# Mutating an antibody Fv against a helix-turn-helix protein

A surface that mixes acidic and basic side chains with nonpolar patches and exposed backbone poses a chemical problem: a binder must displace water while compensating the polar groups it covers. An antibody Fv faced such a site on a helix-turn-helix XRE-family like protein. All structures and binding outcomes here were computed predictions, and none was measured experimentally.

Target sequence: MNKRKSCVTYLYQDSLARRMKELGVSRSELATMTGLSPCTILTACNGRPVSVRTIAKILEHLQVDPSEEDDYWGIDPV

Starting design: VH: EVQLVQSGAEVKKPGASVKVSCKASGFTITDYDMHWVRQRPGQGLEWIGWIDPDEGKTMFDPKFQGKARITVDASISTAYLELSRLRSDDTAVYYCSRLYIGYWGQGTLVTVSS VL: AVVMTQTPLSLPVTLGQPASISCKSSQSLQKSGGSSWLNWFQQRPGQSPKRLIYLASSRASGVPDRFSGSGSGTDFTLKISRVEAEDLGVYYCWQNVQYPITFGQGTKLEIK

Backbone model:
């Protein structure tokens, strides 16, 4: 059994999709804006585990106000 | 709470170099882009560049390419701006910033005079 | 690089009256879906800049309702419905649609 930190972090699919639609930003544009790989963007947009750094980059480039960040991402035990 | 605390004022002669520090607290410095912006006396804001600390990527305004260097030491949660070949028109307040969300350091005055 | 032009550079005001600041960009600040990536900072005397408006019209947390942003594409406006003493300082528009990030020259809001 691994003794790693047993949490995964992810973006809420509905919140992220709504924000991207609101801003008119495609997945391709988000990859370009953030410099993240298309694979990482796909993973994030499908609600799969991504690093806190990936979450932070995406929310910052989608200009989510810091007071609203909790509406976009979650932490779950592994 | 998020804080960005910068090093103290510097006085330099033309031709010298300076290294300004920016210590971060309240967030993990390697998770976020760090920007540097300057403001010359009585003038507006000028974007210098940024660093993505995790990948080590930097980007600069062309005016600062080859003059400015941005680095991060994650072990002490500190970003640095280094300027070389200083001239008198480099006299300014230099800010570190999480620019998009509006967290700023207090600024560091660098004075370049002969 | 995207050139940001503010007018006026100095704006004398009377407290309690409205104020309006123009910002024009040399290129469209719209992303493909129509949002405009234009922001406003406020810098009070002796202080670091402060976030006011992002995405042309969204107020940052803690910014009073008397501030409003409008515009799209290349033409943008910051309005203060009733100027208060704490609003004096310099206002900058800036764009984050592409690198390098660029700022307007600033508009100094000062008492007549």
């Amino acid at each position: 059994m691994n003794k790693r930190k047993s949490c995964v972090t992810y973006l809420y699919q509905d919140s992220l999709a709504r924000r991207m639609k609101e801003l008119g930003v495609s997945r391709s544009e988000l990859a370009t804006m953030t410099g993240l790989s298309p694979c990482t963007i796909l993973t994030a947009c499908n609600g799969r585990p991504v690093s806190v750094r990936t979450i932070a980059k995406i929310l910052e480039h989608l200009q989510v106000d810091p007071s609203e960040e909790d509406d976009y991402w979650g932490i779950d035990p592994v | 709470e998020v804080q960005l605390v910068q090093s103290g004022a510097e006085v330099k002669k033309p031709g010298a170099s300076v290294k300004v520090s920016c210590k971060a607290s309240g967030f993990t410095i390697t998770d976020y882009d760090m920007h540097w912006v300057r403001q010359r006396p009585g003038q507006g804001l000028e974007w210098i560049g940024w660093i993505d600390p995790d990948e080590g990527k930097t980007m600069f305004d062309p005016k600062f390419q080859g003059k400015a260097r941005i680095t991060v030491d994650a072990s002490i949660s500190t970003a640095y701006l280094e300027l070389s070949r200083l001239r008198s028109d480099d006299t300014a307040v230099y800010y570190c910033s999480r620019l998009y969300i509006g967290y700023w350091g207090q600024g560091t005055l660098v004075t370049v005079s002969s | 690089a995207v050139v940001m032009t503010q007018t006026p550079l100095s704006l004398p005001v009377t407290l309690g009256q409205p104020a309006s600041i123009s910002c024009k960009s040399s290129q469209s600040l719209q992303k493909s879906g129509g949002s405009s990536w234009l922001n406003w900072f406020q810098q009070r005397p002796g202080q670091s800049p402060k976030r006011l408006i992002y995405l042309a019209s969204s107020r940052a947390s803690g910014v009073p309702d008397r501030f409003s942003g409008s515009g799209s594409g290349t033409d943008f406006t910051l309005k203060i419905s009733r100027v208060e003493a704490e609003d004096l300082g310099v206002y900058y528009c800036w764009q984050n649609v592409q690198y390098p990030i660029t700022f307007g020259q600033g508009t100094k809001l000062e008492i007549k």

Residues were numbered sequentially along each chain, not by an antibody scheme. Initially, the heavy chain faced target Arg53 to Pro66, while the light chain met target Leu23 to Met33 and the region around Gln63. Each mutant was made from the best design so far, and only improvements were carried forward.

## Light-chain Ser35 to Ala

In predicted binding, light-chain Ser35 to Ala far outperformed the starting design and was kept. Serine had hydrogen-bonded to the backbone of target Leu23. Alanine bonded there through its own backbone and preserved the packing, while light-chain Trp37 gained contact with target Val25. The hydroxyl was apparently dispensable.

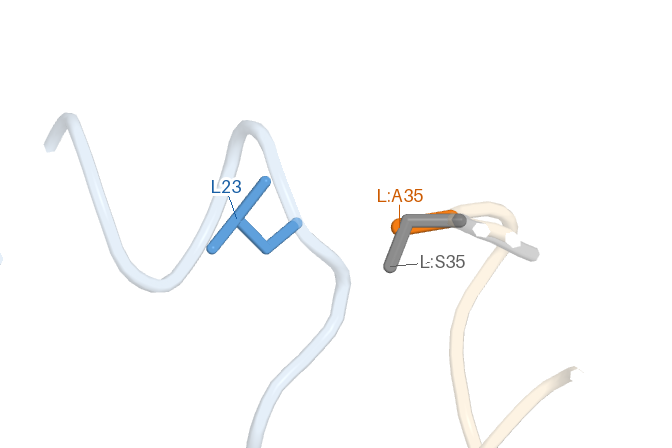
Light-chain Ser35 (gray) to Ala (orange), beside target Leu23 (blue). Here and below, any dashes link polar atoms that lie close in one sampled model; some don't hold up in repeat predictions, and the text doesn't count them.

## Heavy-chain Glu55 to Tyr and light-chain Gly34 to Leu

Against the best design so far, heavy-chain Glu55 to Tyr with light-chain Gly34 to Leu likely tied on binding. Tyrosine hydrogen-bonded to target Arg53, where glutamate had lacked a stable partner. Leucine lost glycine's glancing contact with target Leu23 and Gly24.

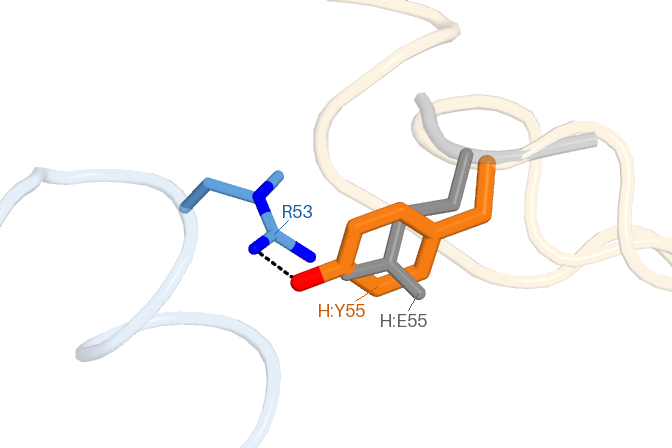
Heavy-chain Glu55 to Tyr, beside target Arg53.

## Heavy-chain Ile101 to Pro

Heavy-chain Ile101 to Pro was predicted to make an inferior binder. Isoleucine had only grazed target Glu60 and Pro66, whereas proline and heavy-chain Tyr100 both packed against Glu60. These gains did not explain the result; proline may have strained the loop.

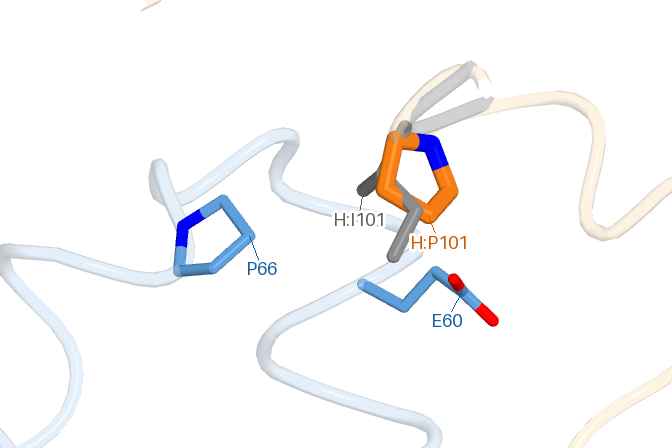
Heavy-chain Ile101 to Pro, with target Glu60 and Pro66.

## Light-chain Leu55 to Met

With light-chain Leu55 to Met, the modelled grip was far looser. Leucine had touched target Leu23 and Gln63, but methionine retained only Leu23, and contacts with target Gly24, Met33 and Arg53 were lost elsewhere. A branched side chain perhaps fitted better.

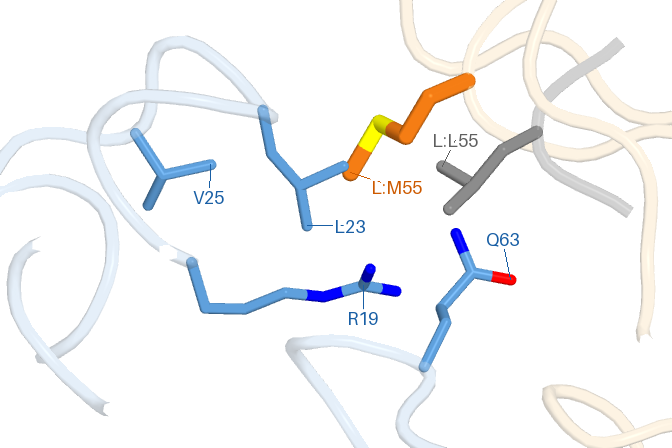
Light-chain Leu55 to Met, with target Arg19, Leu23, Val25 and Gln63.

## Heavy-chain Asp31 to Pro and Arg98 to Lys

After heavy-chain Asp31 to Pro and Arg98 to Lys, the complex was predicted to form far less readily. Lysine preserved the salt bridge to target Glu60, but proline lost aspartate's packing against target Arg53. The heavy chain gained contacts elsewhere while the light chain lost some. Neither mutation could be blamed alone.

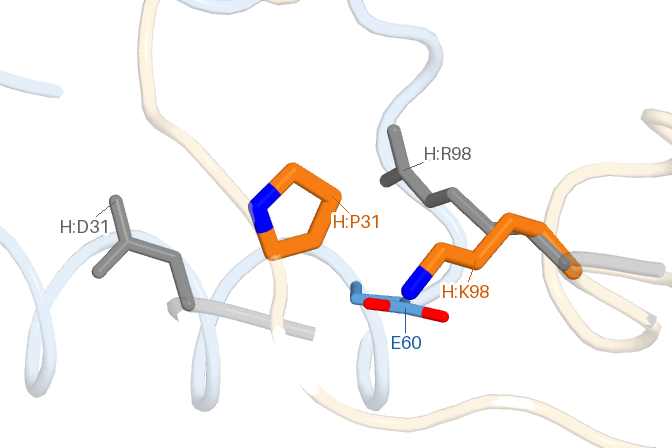
Heavy-chain Asp31 to Pro and Arg98 to Lys near target Glu60, with the old binder superposed on the new pose.

## Light-chain Asn39 to Ser

The light-chain Asn39 to Ser mutant was expected to bind much more weakly. Both residues merely brushed target Gln63, but light-chain Asn96 lost its hydrogen bond to that glutamine. Asn39 may have held Asn96 in position.

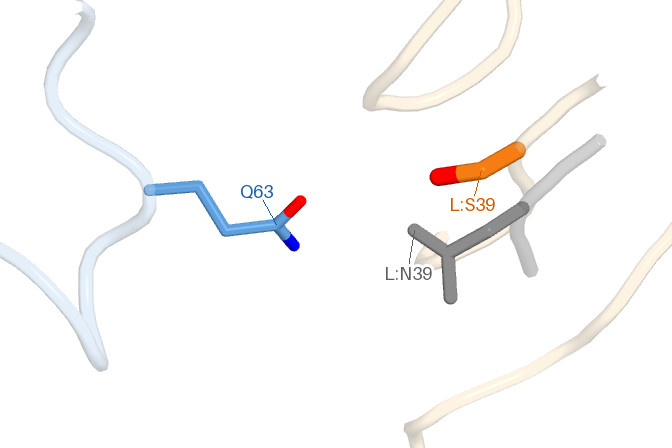
Light-chain Asn39 to Ser, beside target Gln63.

## Light-chain Ser32 to His

Computed binding for light-chain Ser32 to His paralleled the best design so far. Histidine kept a hydrogen bond to target Glu29 and rested against target Gly24 instead of bonding to its backbone. Nearby gains and losses seemingly balanced.

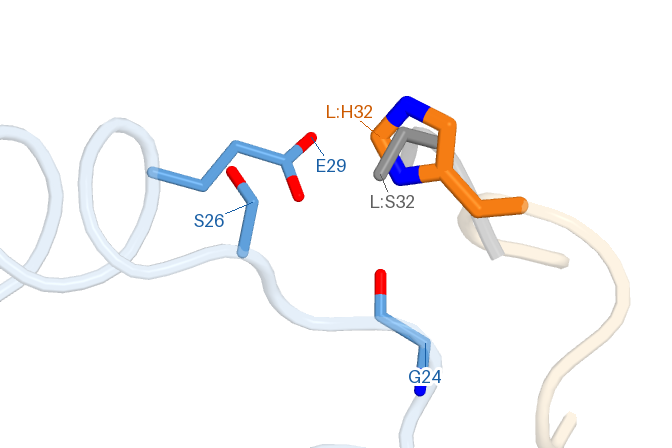
Light-chain Ser32 to His, with target Gly24, Ser26 and Glu29.

## Heavy-chain Tyr32 to Trp

Heavy-chain Tyr32 to Trp lost heavily on predicted binding. The larger ring kept contact with target Ala56 and reached Glu60, which lost its salbridge partner, heavy-chain Arg98, and lay near heavy-chain Asp33. Trading an opposite charge for a like one probably outweighed the added packing.

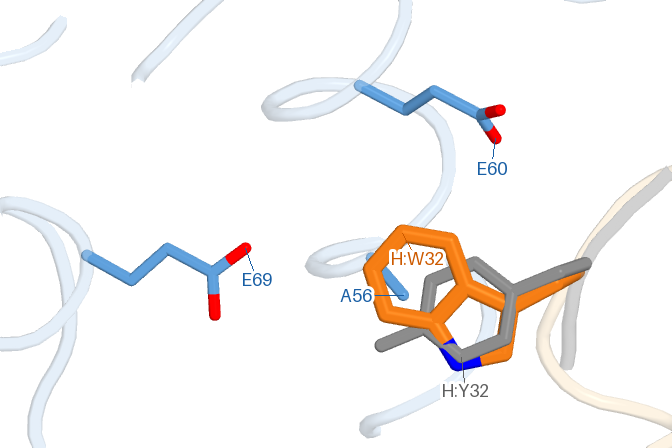
Heavy-chain Tyr32 to Trp, with target Ala56, Glu60 and Glu69.

## Heavy-chain Asp33 to Trp and light-chain Gln98 to Asp

Heavy-chain Asp33 to Trp with light-chain Gln98 to Asp was predicted to make a superior binder, and both were kept. Where aspartate had skimmed the surface, tryptophan lay against target Met33, Thr34 and His61, a patch suited to a broad ring. Heavy-chain Asp31 and Asp54 gained salt bridges to target Arg53 and Lys57, respectively, although light-chain Ser32 lost its hydrogen bonds. Light-chain residue 98 made no lasting contact in either form, but the mutations were not tested separately.

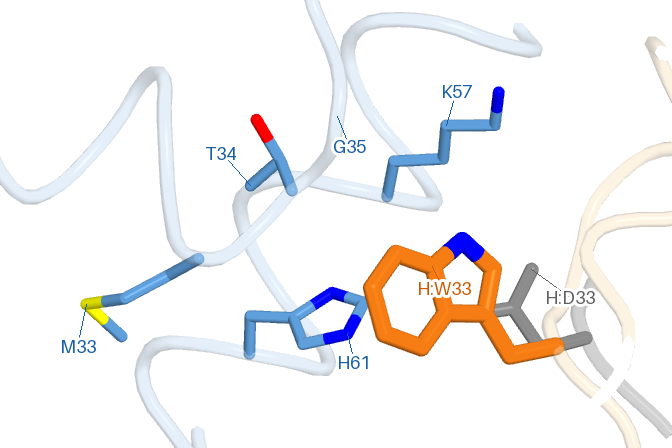
Heavy-chain Asp33 to Trp, with target Met33, Thr34 and His61.

## Heavy-chain Trp33 to Lys

Heavy-chain Trp33 to Lys left the computed grip far looser. The binder adopted a different pose, with lysine against target Glu22. A flexible cation apparently could not replace the ring on target Met33, Thr34 and His61.

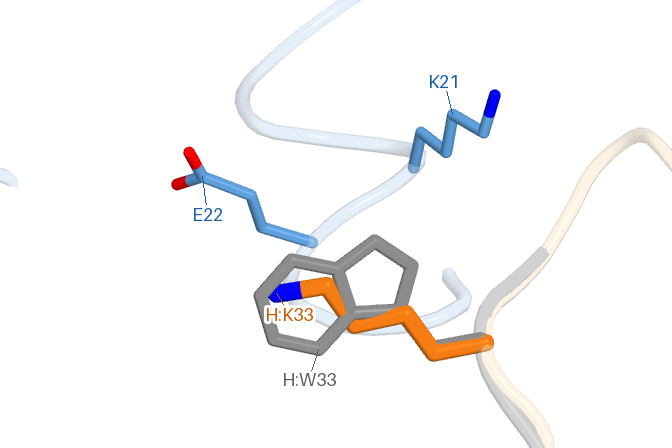
Heavy-chain Trp33 to Lys near target Lys21 and Glu22, with the old binder superposed on the new pose.

## Heavy-chain Asp31 to Glu

With heavy-chain Asp31 to Glu, the complex was expected to form less readily. Glutamate still touched target Arg53 but lost the salt bridge, suggesting that the extra methylene misplaced the charge.

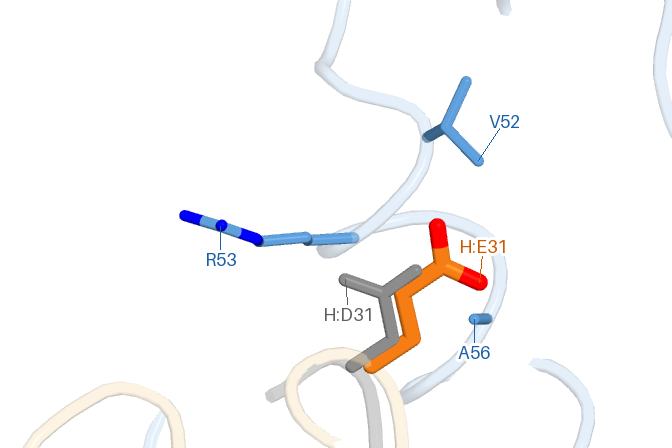
Heavy-chain Asp31 to Glu, with target Val52, Arg53 and Ala56.

## Heavy-chain Ile101 to Leu

The heavy-chain Ile101 to Leu mutant was predicted to bind far more weakly. Leucine lost isoleucine's packing against target Glu60, and heavy-chain Thr30 and Asp31 lost polar contacts with target Arg53. As with proline, side-chain shape seemed to matter beyond hydrophobicity.

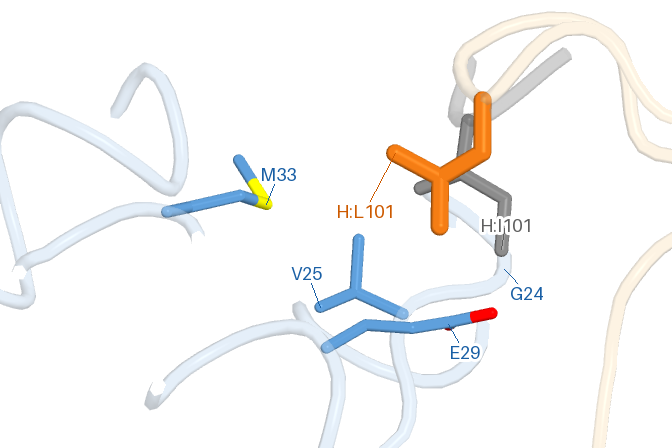
Heavy-chain Ile101 to Leu, with target Gly24, Val25, Glu29 and Met33 and the old binder superposed on the new pose.

## Heavy-chain Asp31 to Tyr and light-chain Gly34 to Ser

In modelled binding, heavy-chain Asp31 to Tyr with light-chain Gly34 to Ser matched the best design so far. Tyrosine exchanged the salt bridge for packing against target Val52, Arg53 and Ala56, while serine lost glycine's faint contacts with target Lys21 to Gly24. Light-chain Ser32 regained hydrogen bonds, but heavy-chain Trp33 and Ile101 lost packing against target Met33 and Glu60, respectively.

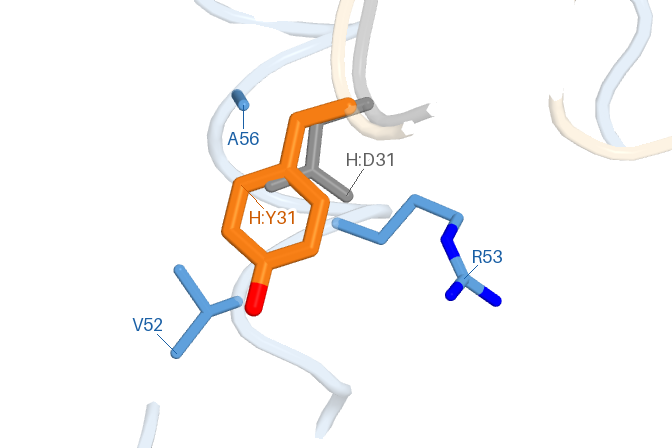
Heavy-chain Asp31 to Tyr, with target Val52, Arg53 and Ala56.

## Heavy-chain Trp33 to His and Asp52 to Tyr

Heavy-chain Trp33 to His with Asp52 to Tyr lost by a wide margin on predicted binding. The mutations removed the large ring and the acid paired with target Lys57. No reliable structure emerged, so new contacts could not be assessed.

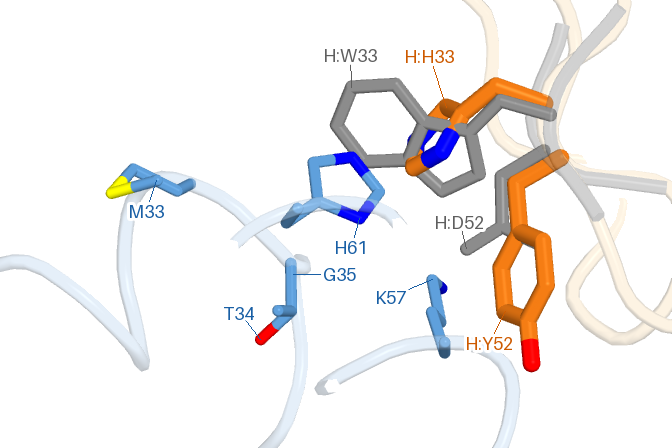
Heavy-chain Trp33 to His and Asp52 to Tyr, with target Met33, Thr34, Lys57 and His61.

## Heavy-chain Tyr32 to Gly

Heavy-chain Tyr32 to Gly was computed to make a far inferior binder. Tyrosine had covered target Ala56 and Glu60; glycine only grazed target Lys21 and Gly24 in a different pose. The ring had probably helped orient the binder.

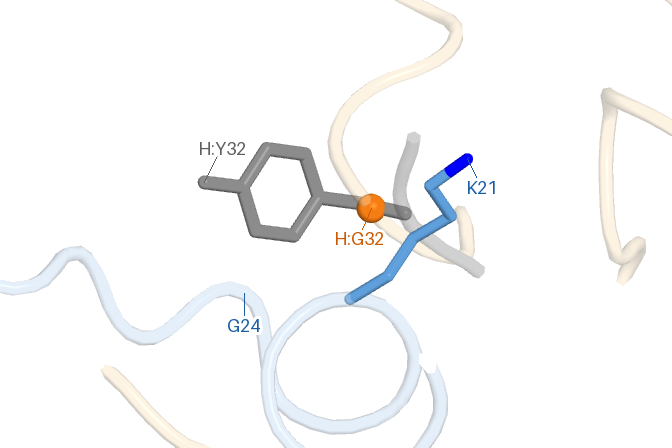
Heavy-chain Tyr32 to Gly near target Lys21 and Gly24, with the old binder superposed on the new pose.

## Heavy-chain Asp31 to Tyr

Heavy-chain Asp31 to Tyr alone tightened the predicted grip and was kept. The ring lay against target Arg53 and Ala56, and heavy-chain Ile101 gained contact with target Pro66. Packing apparently outweighed the lost salt bridge, which suggested that light-chain Gly34 to Ser had earlier cancelled the benefit.

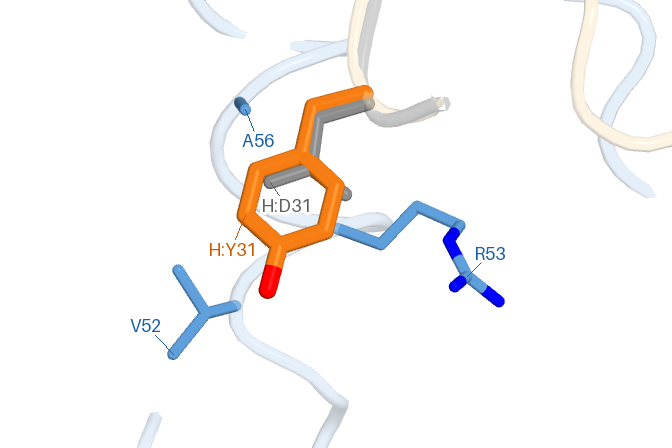
Heavy-chain Asp31 to Tyr, beside target Val52, Arg53 and Ala56.

## Heavy-chain Asp52 to Trp and Tyr103 to Trp

After heavy-chain Asp52 to Trp and Tyr103 to Trp, the complex was predicted to form far less readily. Trp52 traded the salt bridge with target Lys57 for packing against target Thr34 and Gly35, while residue 103 still only skimmed target Pro66. Heavy-chain Trp33 also left target Met33. The lost charge pair was a plausible cause, though not an isolated one.

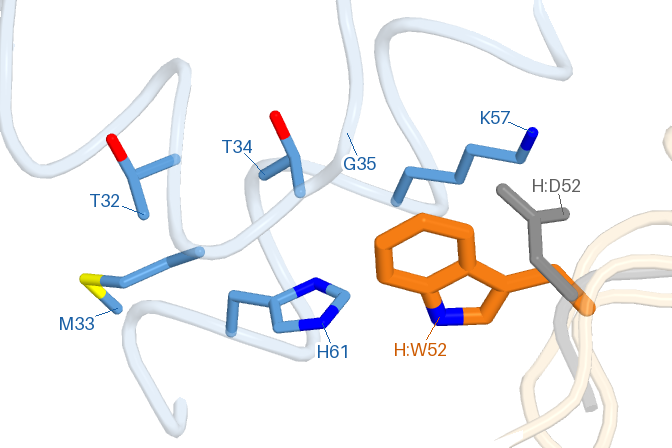
Heavy-chain Asp52 to Trp, with target Met33, Thr34, Gly35 and Lys57.

## Heavy-chain Tyr32 to Asn

The heavy-chain Tyr32 to Asn mutant was expected to bind much more weakly. Asparagine hydrogen-bonded to target Glu60 but no longer covered Ala56. Together with tryptophan and glycine, it suggested that this position needed a ring of tyrosine's size.

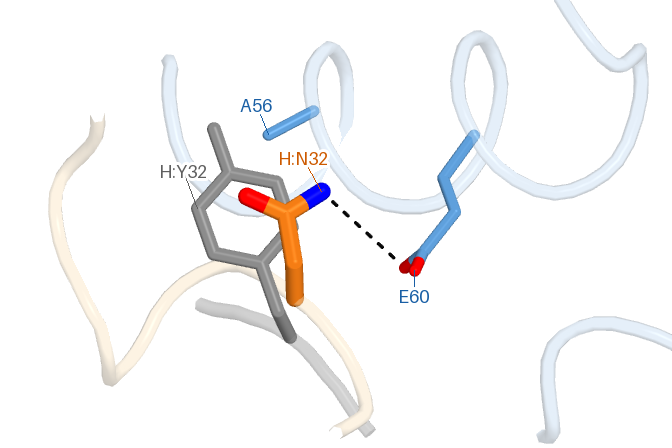
Heavy-chain Tyr32 to Asn, with target Ala56 and Glu60.

## The combined mutations

The best design carried heavy-chain Asp31 to Tyr and Asp33 to Trp, with light-chain Ser35 to Ala and Gln98 to Asp. Its interface was confidently modelled, and its predicted binding far surpassed that of the starting design.

Final design: VH: EVQLVQSGAEVKKPGASVKVSCKASGFTITYYWMHWVRQRPGQGLEWIGWIDPDEGKTMFDPKFQGKARITVDASISTAYLELSRLRSDDTAVYYCSRLYIGYWGQGTLVTVSS VL: AVVMTQTPLSLPVTLGQPASISCKSSQSLQKSGGASWLNWFQQRPGQSPKRLIYLASSRASGVPDRFSGSGSGTDFTLKISRVEAEDLGVYYCWQNVDYPITFGQGTKLEIK

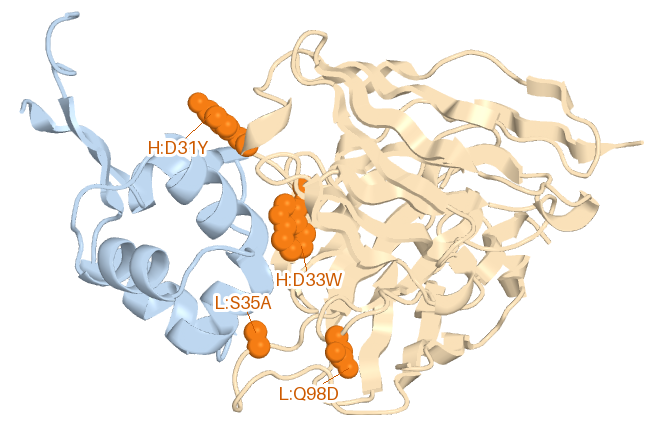
The final complex, with the target pale blue, the binder pale orange and mutated side chains as orange spheres.

On the heavy chain, the predictions favored aromatic packing beside paired charges. Tyr31 and Tyr32 covered the target helix from Arg53 to Glu60, and Trp33 covered target Met33, Thr34 and His61. Acidic Asp52 and Asp54 met target Lys57, Asp54 also met Arg53, and basic Arg98 paired with target Glu60. Tyr100 lay against target His61 and Gln63, and branched Ile101 against target Glu60 and Pro66.

On the light chain, they favored a small Ala35 bonding to the target backbone, nonpolar Trp37 and Leu55 against target Leu23 and Gln63, and the amides Asn39 and Asn96 near that glutamine.

They disfavored resizing heavy-chain Tyr32 or replacing heavy-chain Trp33, and mutants that lost the salt bridges to target Lys57 or Glu60 fared poorly. Even conservative swaps at heavy-chain Ile101 and light-chain Leu55 weakened predicted binding, so this target appeared to demand the matching shape as well as the matching chemistry.